The binder covers a mixed surface of loops, strands and helices on a type II toxin-antitoxin system PemK/MazF family toxin from Actinomycetes, where nonpolar side chains lie among charged and polar ones.

Target sequence: MSNRFFRGQIWAATLPGLSEEEFYLVISQNPRNHGLGTALVVRITSKVKPDLASIVRIPAGEPVRGRVLCDDIEEMRDADAHRLLGAFSPLTMRMVSRALRVALALD

Starting minibinder, 71 residues: SLEEEVEMARENAKKVGIPAYLKLLNLGEDPDQIAEVAKLMTDEEYAEFLKSAPKKGPWAEVKEIVKKARA

Modelled complex:
């Protein structure tokens, strides 16, 4: 079973039912990605968005720019993913983790 | 164990064709966890990280944590 997804990766992908390629951040834990061969992801956008605690502004020095929409969780399958763009640092992922807790009302 | 997670991360990095440090340094998110993983990096992984990691932003902060842990 091919498993190429790990938490923190950024993929260009076209999800089912969508016509446009978008950038997605893998947020799911590595044992789950490995076992199921899919990833839970959140969308990265260059569009202006409200300042919400569930939206992360990507720091300088990361592979992509824009905002991570941590309330917009989707499943990405192997066939949906086109190319790996890089991976966020663990410190940026810490920001994402905090935003996910807000989005999911965990705490 | 952390050693087991590190080895799994190495195996997965080989499968997808990325540097191992990208997976290793994402096993933990807080500075202490990053430092623990850094101590388990091989000298080759550490050298590639120093060469390849961005010089600005959060990766620069990660670089300082890793250097301190391995000093």
């Amino acid at each position: 079973m091919s498993n190429r997804f790990f938490r923190g990766q950024i993929w260009a992908a076209t999800l089912p039912g969508l016509s446009e390629e978008e950038f997605y951040l893998v947020i799911s834990q590595n044992p789950r990605n490995h076992g199921l061969g899919t990833a839970l992801v959140v969308r990265i956008t260059s569009k202006v968005k409200p300042d919400l605690a569930s939206i992360v502004r990507i720091p300088a020095g990361e592979p992509v720019r824009g905002r991570v929409l941590c309330d917009d969780i989707e499943e990405m399958r192997d066939a949906d993913a086109h190319r790996l763009l890089g991976a966020f640092s663990p410190l940026t992922m810490r920001m994402v983790s905090r935003a996910l807790r807000v989005a999911l009302a965990l705490d | 164990s952390l050693e087991e997670e590190v080895e799994m991360a190495r195996e997965n990095a080989k499968k997808v064709g990325i540097p191992a440090y990208l997976k290793l340094l994402n096993l933990g998110e807080d500075p202490d966890q990053i430092a623990e993983v850094a101590k388990l990096m091989t000298d080759e992984e550490y050298a590639e990280f120093l060469k390849s990691a961005p010089k600005k932003g959060p990766w620069a902060e990660v670089k300082e944590i890793v250097k301190k842990a391995r000093a």

The starting design contacts target R4, F6 and R7, the loop carrying P59 and E62, and a stretch from L84 to S97. Every structure and every statement about binding comes from computation rather than measurement. Each round makes replacements in the incumbent, the best binder so far.

## Round 1

The replacements are L to Y at position 25, E to L at 29 and K to Q at 56. Binder E29, in a loop, forms a salt bridge with target R7, hydrogen bonds to S97 and lies against M93 and R94; the other two make only glancing contacts. Carrying these changes, the binder is predicted to attach less firmly. No reliable pose emerges, but leucine cannot keep the salt bridge, a plausible cost.

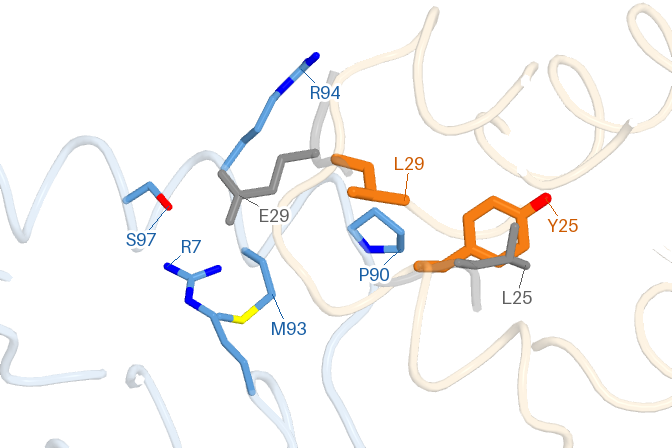
E to L at 29 and L to Y at 25 (old side chains gray, new orange) near target R7, P90 and S97 (blue). The close-ups each come from a single predicted structure, whose polar contacts are dashed; the text goes by what most predictions agree on, which may be fewer bonds.

## Round 2

N becomes A at position 12, V becomes A at 16 and I becomes L at 18. Binder N12 has no steady contact, while V16 meets target R4 and I18 meets target L84. When these replacements are modeled, the complex is essentially unaffected, and the incumbent stays. A12 gains contact with target F6, L18 retains target L84, and A16 loses its contact, so gain and loss may cancel.

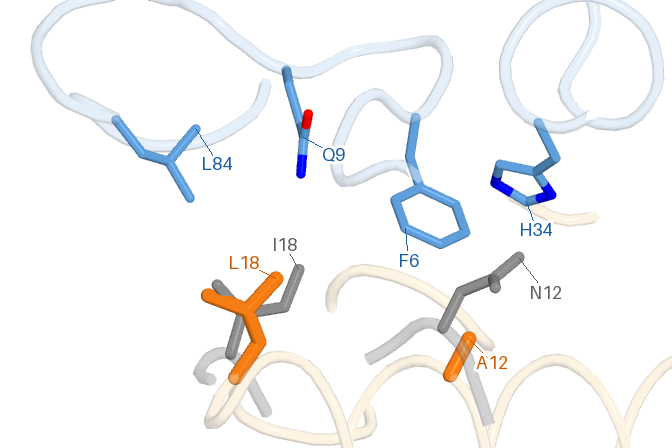
N to A at 12 and I to L at 18, with target F6 and L84.

## Round 3

This round pairs V to I at position 16 with V to R at 62. The first valine touches target R4, the second target P90 and L91. As a variant of the incumbent, the design is a weaker predicted binder. Its placement is uncertain, though a long, charged arginine probably suits the nonpolar proline and leucine poorly.

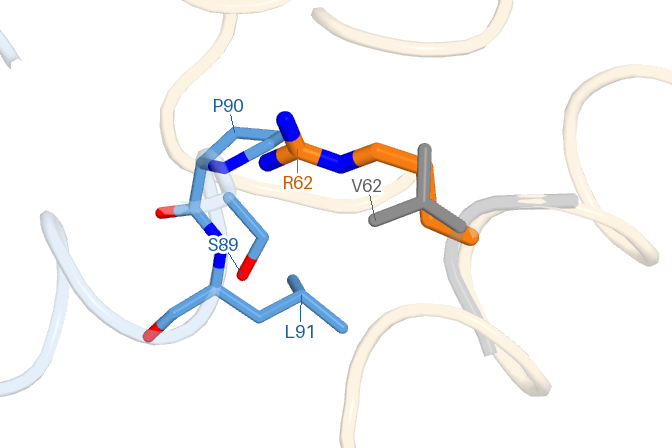
V to R at 62, overlaid on the incumbent's pose beside target P90 and L91.

## Round 4

Helix 5 receives P to G at position 58 and E to M at 61. Binder P58 rests against target P59, E62 and S89, and binder E61 against target L91. With both replacements, the binder is expected to hold less firmly. No dependable pose results; glycine may sacrifice both the contact surface and the rigidity of the proline ring.

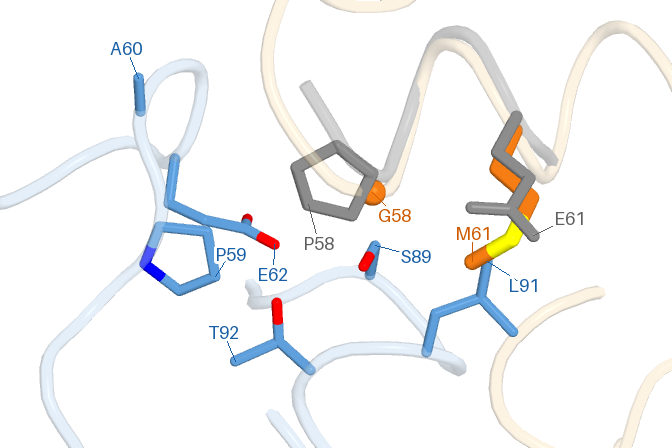
P to G at 58 and E to M at 61, overlaid on the incumbent's pose near target P59, E62 and L91.

## Round 5

The changes are L to T at position 22, E to R at 29 and V to L at 62. L22 grazes target A87, E29 pairs with target R7, and V62 sits against target P90 and L91. When the set is modeled, the complex is destabilized and its geometry unresolved. Arginine at 29 may be repelled by target R7 and R94, although its effect is not isolated.

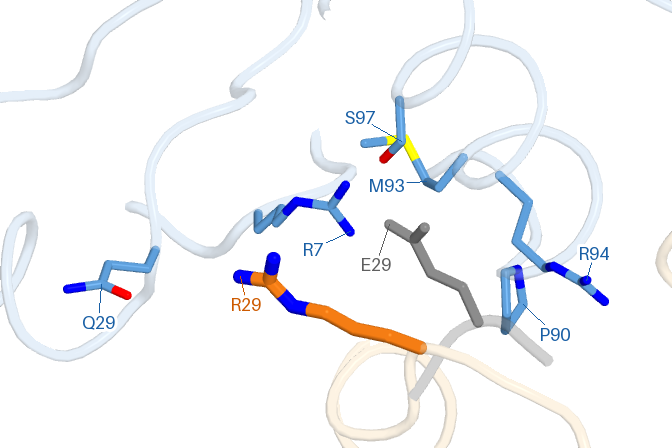
E to R at 29, with target R7, R94 and S97.

## Round 6

V to I at position 16 and I to E at 18 accompany E to Q at 29. The original residues contact target R4, L84 and the R7 region, respectively. This variant is computed to be a weaker binder than the incumbent. Its contacts cannot be assigned, but it plausibly suffers from removing a charge near target R7 and adding one beside nonpolar L84.

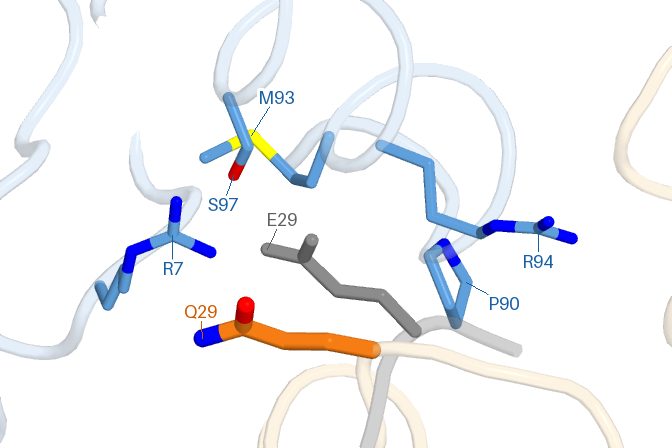
E to Q at 29, with target R7, M93 and S97.

## Round 7

Helix 2 takes L to A at position 22, K to R at 23 and L to K at 25. K23 lies against target F6, while the leucines brush target A87 and P90. So modified, the binder is predicted to attach less firmly, with no trustworthy pose. Added positive charge may be unwelcome on this arginine-bearing surface.

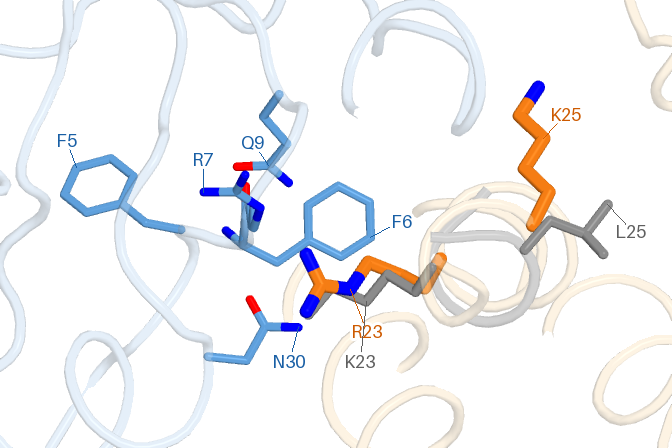
L to K at 25 and K to R at 23, overlaid on the incumbent's pose near target F6, R7 and Q9.

## Round 8

Helix 1 receives K to M at position 15 and V to I at 16. K15 has no lasting contact, and V16 touches target R4. Modeling the pair gives a destabilized complex with no settled arrangement. Every variant with I16 has lost ground, hinting at limited room, but none tests it alone.

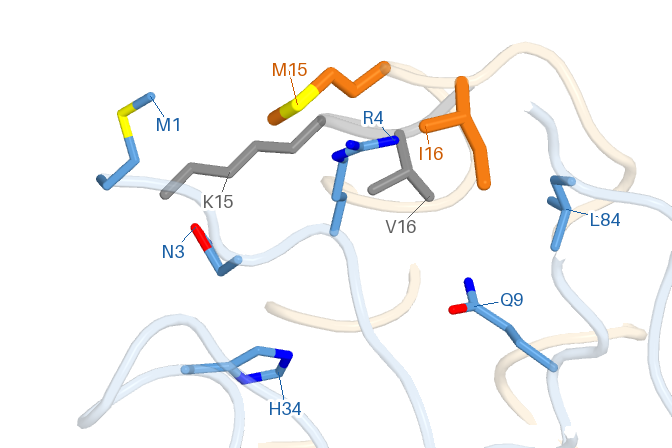
V to I at 16 and K to M at 15, with target N3, R4 and L84.

## Round 9

The replacements are L to Y at position 22 and P to V at 54, residues that only skim target A87 and G61, respectively. Relative to the incumbent, the variant is a weaker predicted binder. It cannot be placed reliably, and such marginal contacts do not explain the decline.

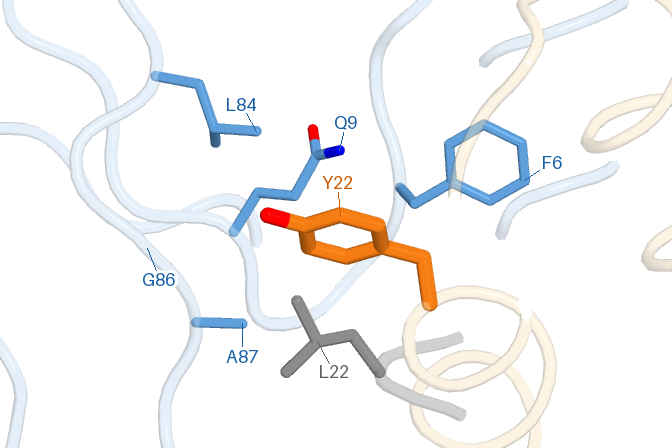
L to Y at 22, with target F6, G86 and A87.

## Round 10

This round combines N to Q at position 12, V to N at 16 and D to G at 30. N12 lacks a steady partner, V16 meets target R4, and D30 grazes target R94. Carrying all three, the binder is expected to attach less firmly. The pose is undetermined; lost nonpolar contact at 16 or a looser loop at 30 could contribute.

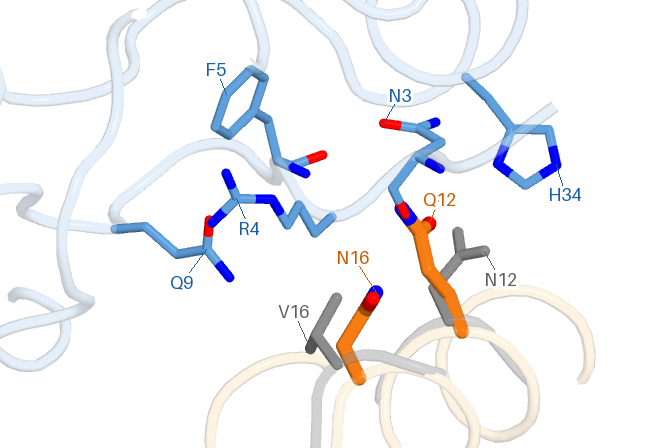
N to Q at 12 and V to N at 16, overlaid on the incumbent's pose near target N3, R4 and Q9.

## Round 11

L to Y at position 27 joins E to Y at 29 and I to V at 34. L27 brushes target N30, E29 bridges to target R7, and I34 rests on target P90. When these are modeled, the complex is destabilized and no clear pose remains. Losing the carboxylate at 29 is again a possible cause.

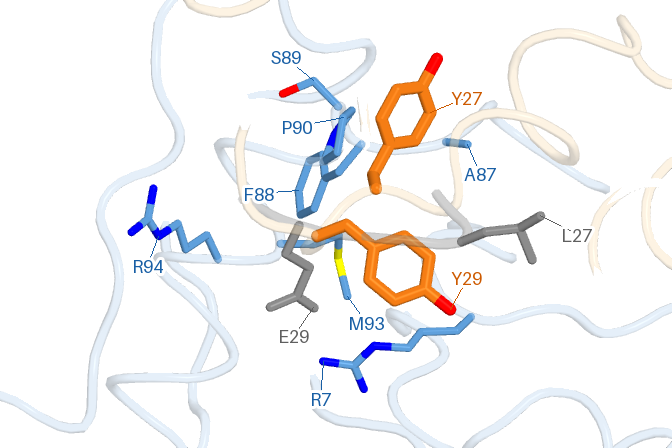
E to Y at 29 and L to Y at 27, overlaid on the incumbent's pose near target R7, P90 and R94.

## Round 12

Helix 2 receives L to Q at position 22 and K to E at 23. L22 just reaches target A87, and K23 lies against target F6. As a variant of the incumbent, this is predicted to be a far stronger binder, and both replacements are carried forward.

Q22 hydrogen bonds to the backbone of target A87. E23 keeps the contact with target F6 and adds a hydrogen bond to target Q9. Glutamate probably fits because its methylene groups can lie on the aromatic ring while its tip accepts a hydrogen bond, though this round cannot divide the credit.

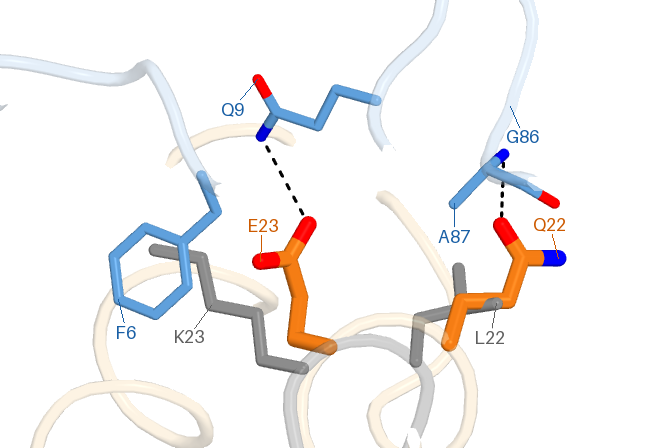
K to E at 23 and L to Q at 22, with target F6, Q9 and A87.

## Round 13

The changes are M to N at position 8, N to G at 26 and E to S at 29. M8 touches target H34, N26 hydrogen bonds to the target F88 backbone and meets P90, and E29 pairs with target R7. With these changes, the binder is predicted to attach far less firmly. N8 and S29 only graze the target, G26 has no steady contact, and V16 loses target R4. The shorter residues at 26 and 29 probably cannot reach their polar partners.

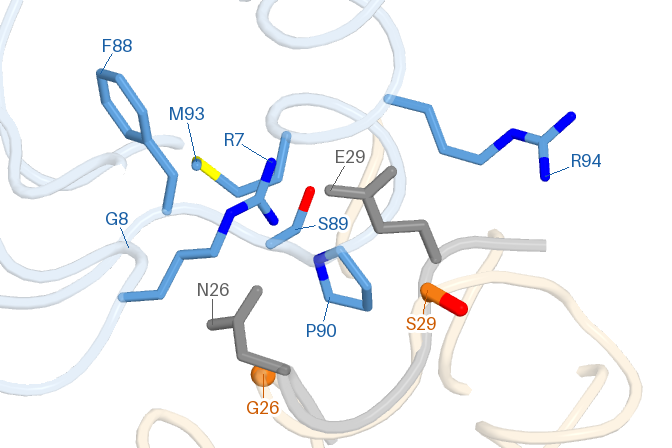
E to S at 29 and N to G at 26, with target R7, F88 and R94.

## Round 14

M to Q at position 8 comes with K to E at 15 and D to G at 30. M8 contacts target H34 and D30 skims target R94, while K15 now hydrogen bonds to the target N3 backbone and lies along R4. When the trio is modeled, the complex is greatly destabilized. Without a credible pose, the loss cannot be traced to one replacement.

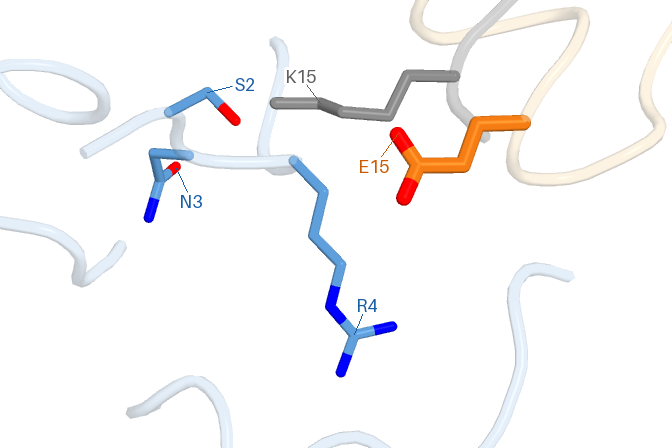
K to E at 15, with target S2, N3 and R4.

## Round 15

The replacements are L to V at position 25, L to Q at 27 and I to M at 34. The leucines lightly touch target P90 and N30, and I34 sits against target P90. The variant is computed to be a much weaker binder than the incumbent, and its pose is unresolved. Altered packing around target P90, or within the binder, may be responsible.

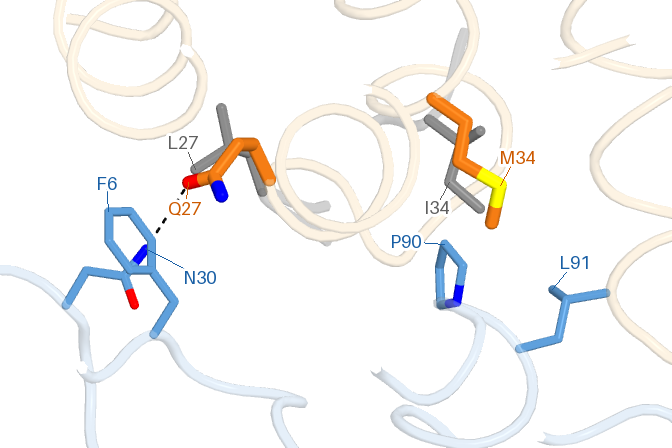
I to M at 34 and L to Q at 27, with target N30, P90 and L91.

## Round 16

This round makes E to T at position 29, D to N at 30 and V to A at 62. E29 holds target R7 and S97, D30 brushes target R94, and V62 covers target P90 and L91. Carrying these, the binder is expected to attach far less firmly.

T29 and A62 keep only faint contacts, and binder N30 has no steady one. Q22 loses its bond to target A87, and contacts of V16 and N26 also lapse. New hydrogen bonds from N12 to target Q9 and from the P58 backbone to target S89 apparently cannot offset the lost salt bridge and packing.

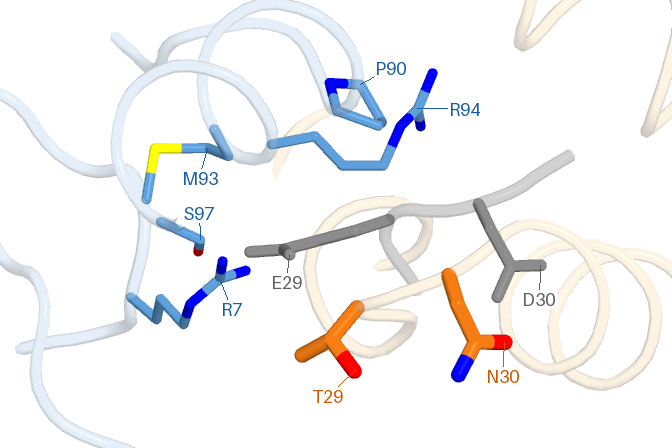
E to T at 29 and D to N at 30, with target R7, R94 and S97.

## Round 17

M to D at position 8 and A to S at 9 accompany Q to A at 22. M8 meets target H34, A9 meets target F6, and Q22 bonds to the target A87 backbone. When these are modeled, the complex is about as stable as before, and the incumbent stays.

D8 only grazes target F6, S9 stays against that ring, A22 loses the hydrogen bond, and L25 settles onto target P90. The Q22 bond thus seems dispensable, making E23 the likelier source of the gain in round 12.

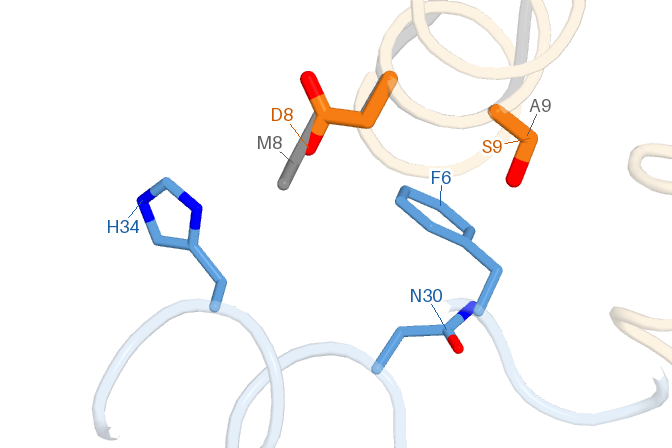
A to S at 9 and M to D at 8, with target F6 and H34.

## Round 18

The changes are K to E at position 15, Q to E at 33 and K to R at 63. Only K15 has steady contacts, with the target N3 backbone and R4. As a variant of the incumbent, the design is a stronger predicted binder, and all three replacements are kept.

E15 merely brushes target S2, N3 and R4, while E33 and R63 make no steady contact. N12 gains hydrogen bonds to target Q9 and the N3 backbone, and L25 meets target P90. Q22 loses its bond to target A87, and N26 and E29 shed some packing. Added negative charge may complement the target's arginines, but E15 also appears in the unfavorable round 14, and the contacts offer no clear explanation.

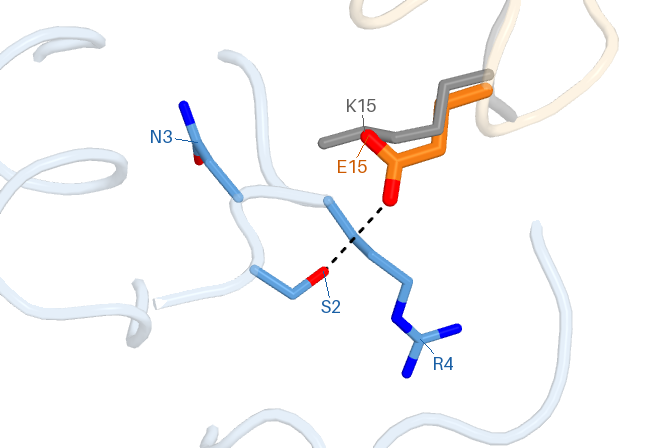
K to E at 15, beside target S2, N3 and R4.

## The resulting design

The best design overall comes from round 18 and is predicted to bind far better than the start. It carries K to E at position 15, L to Q at 22, K to E at 23, Q to E at 33 and K to R at 63.

Final sequence: SLEEEVEMARENAKEVGIPAYQELLNLGEDPDEIAEVAKLMTDEEYAEFLKSAPKKGPWAEVREIVKKARA

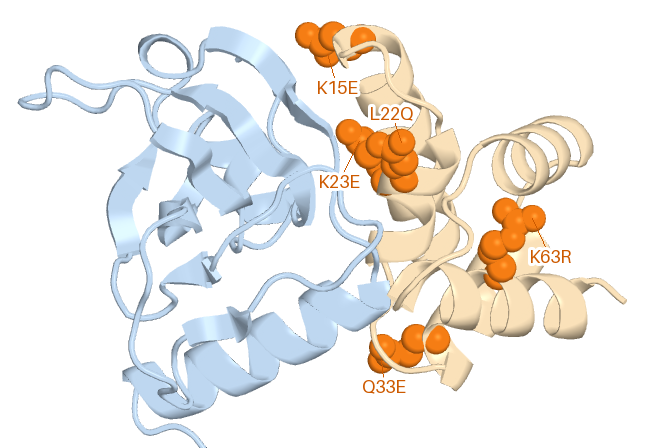
The final complex, with the target pale blue, the binder pale orange and side chains that differ from the start as orange spheres.

The predictions favor glutamate at binder position 29, facing target R7 and S97, and glutamate at 23, against target F6 and Q9. Asparagines at 12 and 26 supply hydrogen bonds to the target backbone. Nonpolar L25, I34, W59 and V62 surround target P90, while V16 and I18 cover target L84 and binder P58 meets target P59. Positions 8 and 22 appear more tolerant, at least alongside E23.

Because replacements always come in groups, individual liabilities remain inferences. The predictions disfavor designs that give up E29, change the size of V62 or the shape of I34, put isoleucine at 16, introduce glycine at 26, 30 or 58, or add positive charge at 25, 29 or 62.